# Designing a minibinder against GroES

The binder covers a patch of the bacterial co-chaperonin GroES where a loop presents a tryptophan, a short helix offers an aspartate, and a nearby strand adds a phenylalanine. It is a mixed surface, with aromatic rings next to charged side chains.

Target sequence: MSFKPLYDRIAIKPIEHEEKTKGGIIIPDTAKEKPMQGEVVAVGKGVRNEKGEVHPLELKVGDKVLYGKWAGTEIKVKGEDLIVMKESDVFGIIN

Starting minibinder, 86 residues: SPEERRAIAEFAGEIKDFLESASDSPEGRLRLRMMIITARNFANYAARKGFDPDDIRAVRRAARAGTVEAFRELYEYLRRKYGLPQ

At the start, the target's Trp70 meets Ala7, Glu10 and Glu14 from the binder's first helix, and Asn41, Phe42 and Tyr45 from its second. Also on the second helix, Met34 and Ile37 rest against the target's Phe91, while Arg40 pairs with the target's Asp89.

All the structures and outcomes here are computed rather than measured, with each effect judged at the predicted interface. Every candidate is made by mutating the best design so far and is compared with it.

1. What happens if the binder's second helix changes isoleucine 37 to methionine, arginine 40 to leucine and phenylalanine 42 to isoleucine? Prediction: a large loss. Ile37 lay against the target's Asp89 and Phe91, Phe42 against its Trp70, and Arg40 made a salt bridge to Asp89 and a hydrogen bond to the target's Ser88 backbone. Leucine can make neither polar interaction, which may matter, but the mutant cannot be placed reliably on the target and no single mutation can be blamed.

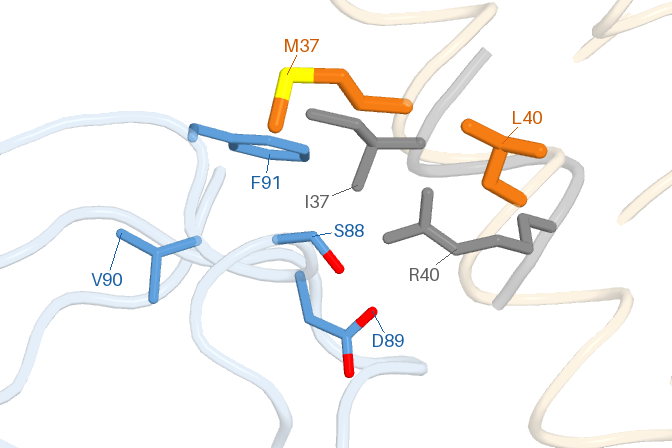
Isoleucine 37 to methionine and arginine 40 to leucine, with old side chains in gray, new ones in orange and the target's Ser88, Asp89 and Phe91 in blue. Only one of the repeated predictions is pictured each time, with dashes for its possible hydrogen bonds; a bond that most other predictions lack is treated as absent in the text.

2. How about alanine 7 to methionine, glutamate 10 to alanine and phenylalanine 42 to histidine? Prediction: this candidate comes out far behind, and the starting design stays. All three original residues touched the target's Trp70, and Glu10 also formed a salt bridge with its Lys69. The new binding geometry is uncertain, though reshaping the tryptophan's surroundings while removing a charge pair could explain the loss.

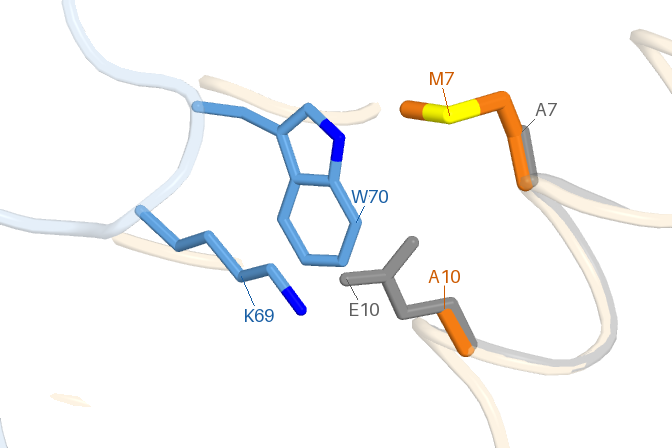
Glutamate 10 to alanine and alanine 7 to methionine near the target's Lys69 and Trp70, with the old binder overlaid on the new pose.

3. What does phenylalanine 42 to tyrosine do alone? Prediction: it is expected to help, and this becomes the best design so far. Tyrosine adds a hydroxyl while keeping an aromatic ring against the target's Trp70. Next door, the binder's Asn41 gains a hydrogen bond to the backbone of the target's Asp89, so the benefit may come from a small shift in how the helix sits.

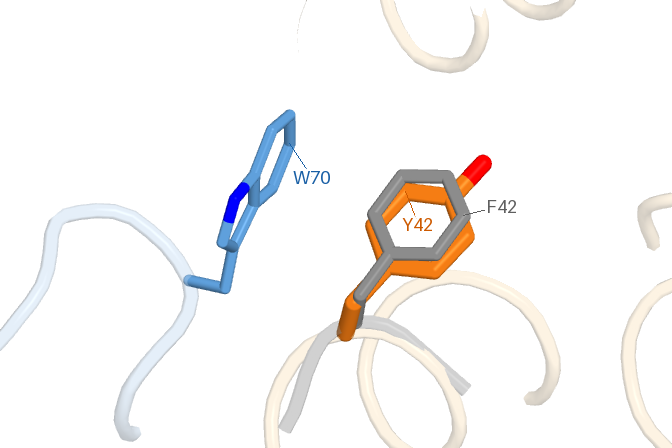
Phenylalanine 42 to tyrosine beside the target's Trp70.

4. What about glutamate 14 to tyrosine, on the first helix? Prediction: computed affinity decreases, and the mutation is dropped. Glu14 sat near the target's like-charged Glu33 but hydrogen-bonded to its Trp70. Tyrosine leans on both without that bond. The binder's Glu10 and Thr38 gain contact with the target's Lys69 and Trp70 respectively, while Ala7 loses Trp70 and Asn41 loses its backbone hydrogen bond. The added packing apparently does not repay these losses.

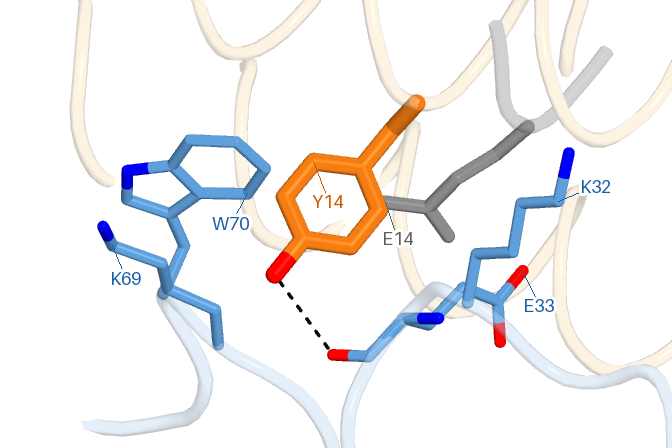
Glutamate 14 to tyrosine among the target's Lys32, Glu33, Lys69 and Trp70.

5. How does the binder fare with glutamate 14 to arginine, threonine 38 to leucine and asparagine 41 to histidine? Prediction: a large loss, so none is kept. Glu14 hydrogen-bonded to the target's Trp70, Thr38 only grazed its Trp70 and Phe91, and Asn41 nestled against its Trp70, Ala71 and Asp89. Each replacement is larger and might crowd the tryptophan, but there is no dependable model of the complex to confirm that.

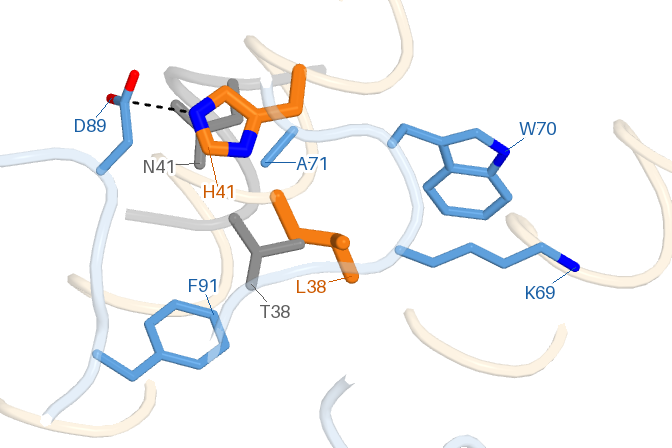
Asparagine 41 to histidine and threonine 38 to leucine near the target's Trp70, Ala71, Asp89 and Phe91.

6. What follows from a charge reversal on the first helix, aspartate 17 to arginine? Prediction: essentially no change, and Asp17 stays. The aspartate formed a salt bridge with the target's Lys32, whereas arginine lies along the neighbouring Glu33 and pairs with it. Exchanging one salt bridge for another seems to be an even trade.

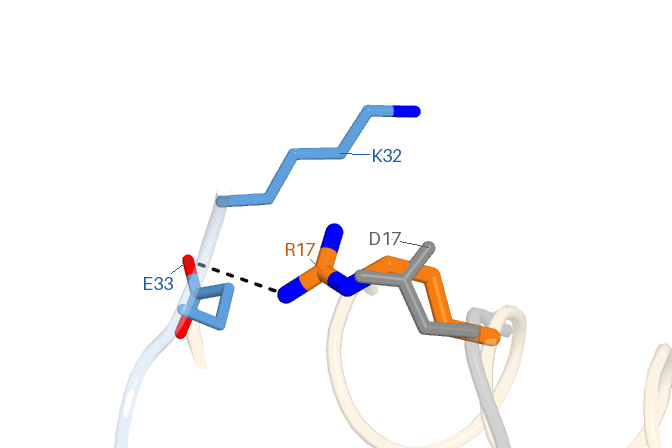
Aspartate 17 to arginine beside the target's Lys32 and Glu33.

7. What is the effect of glutamate 10 to glutamine, glutamate 14 to glutamine and tyrosine 45 to phenylalanine? Prediction: the candidate comes out level and is not adopted. All three positions stay in contact with the target's Trp70. Gln10 gives up the salt bridge to the target's Lys69, but both glutamines remove negative charge near its Glu33, and Gln14 hydrogen-bonds to that residue. These effects may cancel.

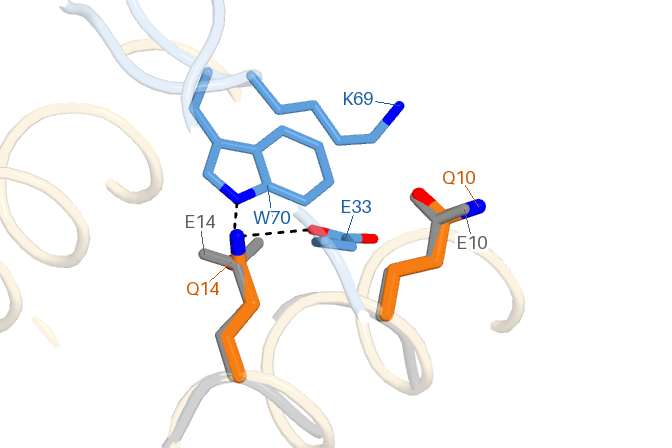
Glutamate 10 to glutamine and glutamate 14 to glutamine with the target's Glu33, Lys69 and Trp70.

8. What does asparagine 41 to histidine do by itself? Prediction: modelled affinity decreases sharply, and the mutation is rejected. Asn41 fitted against the target's Trp70, Ala71 and Asp89, hydrogen-bonding to the Asp89 backbone. With histidine, the binder has no well-defined placement, perhaps because the rigid ring is too bulky here. This mutation alone could account for the loss in candidate 5, although that does not clear its companions.

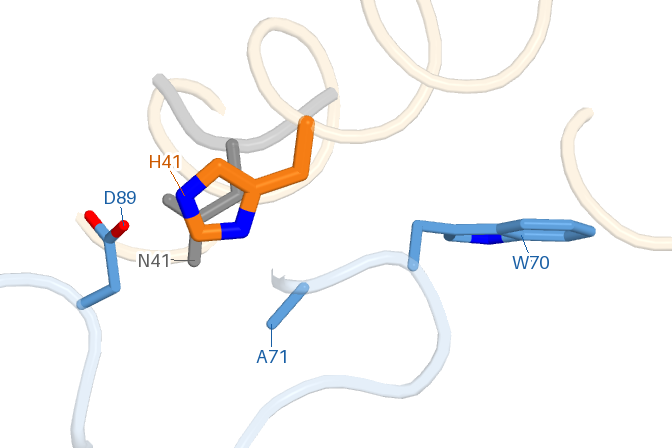
Asparagine 41 to histidine near the target's Trp70, Ala71 and Asp89.

9. How about glycine 83 to arginine, in a loop near the binder's end? Prediction: no appreciable difference, so glycine remains. Neither residue makes lasting contact with the target, which presumably leaves the new charge with nothing to contribute at the interface.

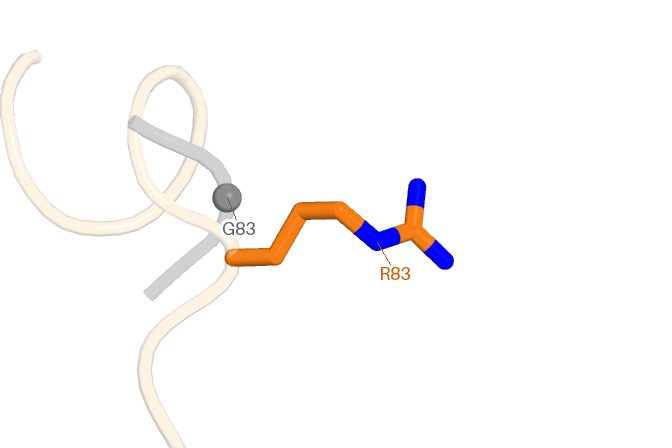
Glycine 83 to arginine, with no target residue near enough to be drawn.

10. What happens with threonine 38 to isoleucine, tyrosine 45 to valine and arginine 48 to histidine, all on the second helix? Prediction: together they are expected to hurt badly, and they are discarded. Thr38 brushed the target's Trp70 and Phe91, Tyr45 rested on Trp70, and Arg48 hydrogen-bonded to the target's Gly72 backbone. Valine lacks tyrosine's broad face and histidine lacks arginine's reach, but the modelled complex is too uncertain to single out a cause.

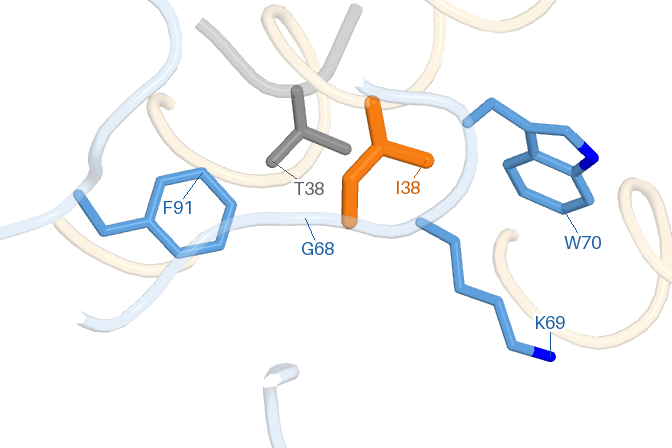
Threonine 38 to isoleucine near the target's Gly68, Lys69, Trp70 and Phe91.

11. What does asparagine 41 to threonine do? Prediction: it comes out ahead and becomes the best design so far. Threonine keeps the contacts with the target's Trp70, Ala71 and Asp89 but loses the hydrogen bond to the Asp89 backbone. The contacts alone therefore do not explain the gain. One possibility is that a compact side chain with a methyl group fits this partly nonpolar spot better than an amide.

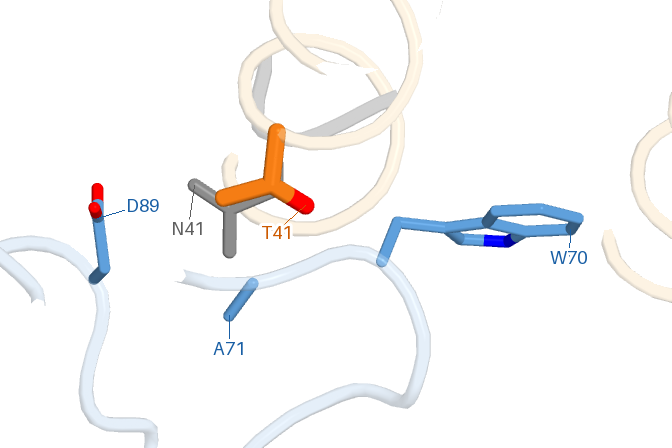
Asparagine 41 to threonine near the target's Trp70, Ala71 and Asp89.

12. And threonine 41 to tyrosine? Prediction: a large loss, so Thr41 stays. Threonine sat among the target's Trp70, Ala71 and Asp89, whereas the tyrosine version yields no trustworthy bound arrangement. Taken with the histidine result, this suggests room for a small side chain but not for a ring.

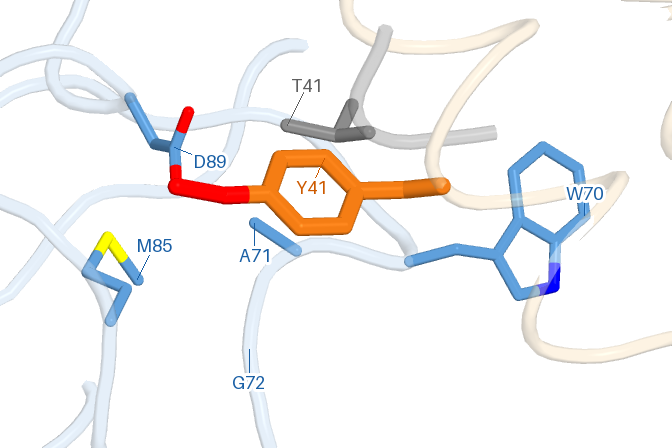
Threonine 41 to tyrosine with the target's Trp70, Ala71, Gly72, Met85 and Asp89.

13. What comes of tyrosine 42 to phenylalanine, asparagine 44 to aspartate and valine 59 to alanine? Prediction: computed affinity increases, making this the best design so far. Position 42 touches the target's Trp70 with either ring. Positions 44, on the second helix, and 59, on the third, have no persistent target contact before or after. Elsewhere, the binder's Phe11 loses touch with Trp70, and its Arg40 now lies near the target's like-charged Lys86. None of this explains the gain, and no one mutation can take the credit.

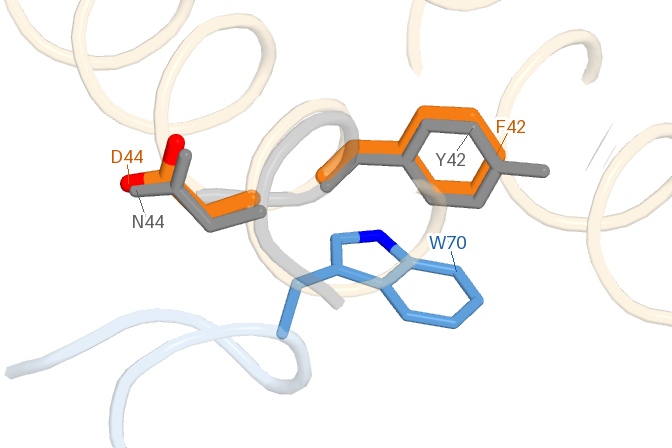
Tyrosine 42 to phenylalanine and asparagine 44 to aspartate, shown with the target's Trp70.

14. How do proline 2 to leucine, arginine 6 to lysine and aspartate 17 to arginine fare on the first helix? Prediction: about even, and they are not carried forward. Positions 2 and 6 do not consistently engage the target in either form. Asp17 now sits near the target's like-charged Glu33, and arginine turns that into packing and a salt bridge. The chemistry looks favorable, yet as in candidate 6 no advantage appears.

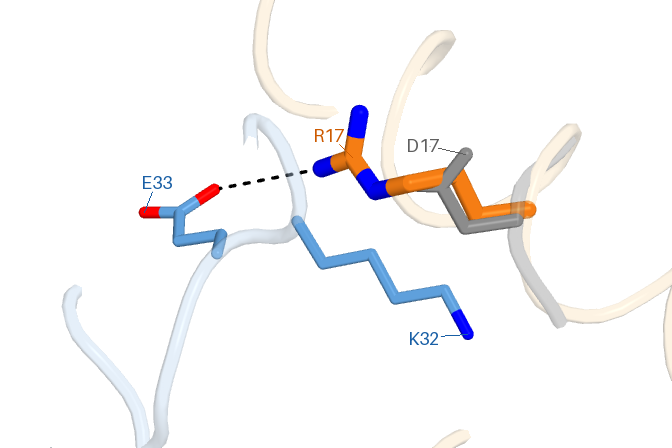
Aspartate 17 to arginine near the target's Lys32 and Glu33.

15. What about arginine 48 to lysine? Prediction: modelled affinity holds steady, and Arg48 is retained. Lysine preserves the hydrogen bond to the target's Gly72 backbone and adds another to its Thr73. Either long, positively charged donor seems able to serve here.

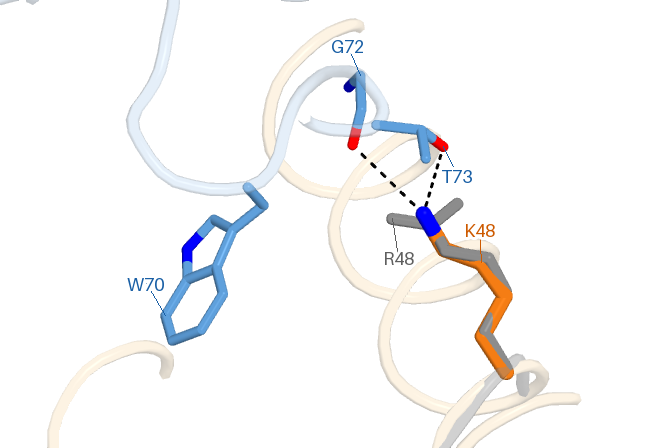
Arginine 48 to lysine with the target's Trp70, Gly72 and Thr73.

16. What results from glutamate 10 to arginine, isoleucine 37 to leucine and arginine 48 to phenylalanine? Prediction: the candidate falls far behind and is set aside. Glu10 paired with the target's Lys69 and touched its Trp70, Ile37 lay against its Asp89 and Phe91, and Arg48 bonded to its Gly72 backbone. Arginine could repel Lys69, and a phenyl ring cannot donate that hydrogen bond. Both explanations are inferences, since the mutant's position on the target is unresolved.

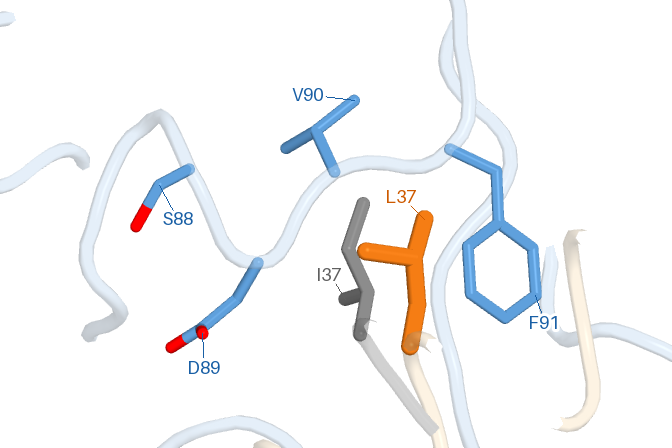
Isoleucine 37 to leucine near the target's Ser88, Asp89, Val90 and Phe91.

17. What happens with glutamate 10 to tyrosine, isoleucine 37 to asparagine and threonine 41 to glutamate? Prediction: a steep loss, leaving the best design so far unchanged. The mutations remove the charge that paired with the target's Lys69, make the side chain facing its Phe91 polar, and put an acid where Thr41 touched its Asp89. Any of these might be costly, but the new contacts cannot be modelled with confidence.

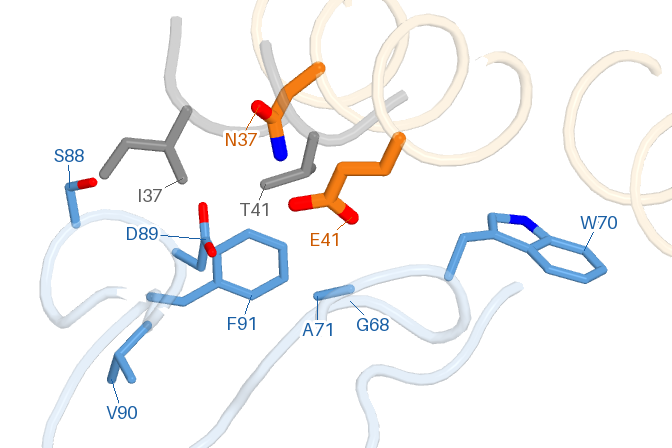
Threonine 41 to glutamate and isoleucine 37 to asparagine near the target's Trp70, Ala71, Asp89 and Phe91.

The best design overall is candidate 13: SPEERRAIAEFAGEIKDFLESASDSPEGRLRLRMMIITARTFADYAARKGFDPDDIRAARRAARAGTVEAFRELYEYLRRKYGLPQ

It comes out far ahead of the start in the prediction, and its interface is modelled with confidence. It carries asparagine 41 to threonine, asparagine 44 to aspartate and valine 59 to alanine, with position 42 back at its original phenylalanine.

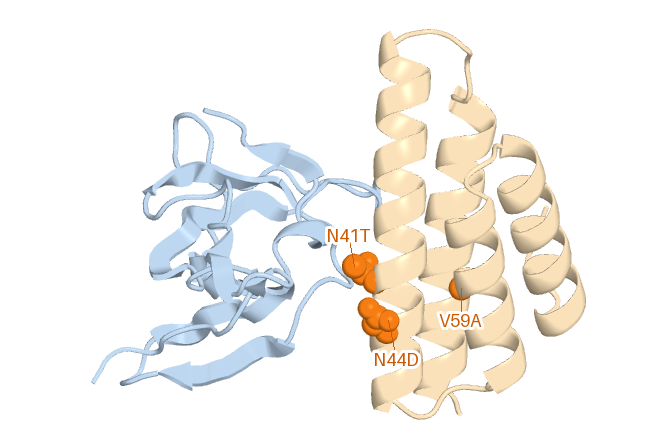
The final complex, with the target in pale blue, the binder in pale orange and side chains that differ from the start as orange spheres.

What does this GroES surface want from a binder? The predictions favor surrounding the target's Trp70 with Ala7, Glu10, a hydrogen-bonding residue at 14, and aromatic rings at 42 and 45. Both phenylalanine and tyrosine at 42 appear in improved designs. The clearest preference is at binder position 41, where compact threonine beats asparagine, and histidine or tyrosine alone brings a large predicted loss.

The favored designs also keep nonpolar Met34 and Ile37 against the target's Phe91, Arg40 paired with its Asp89, and arginine or lysine at 48 reaching its Gly72 backbone. The evidence here is weaker, because position 34 is never varied, and 37 and 40 change only alongside other mutations. Arginine at binder position 17 or 83 makes little predicted difference. The predictions argue against putting a ring at 41, trading the hydrogen bond at 14 for tyrosine's bulk, and substantially reshaping several central contacts at once.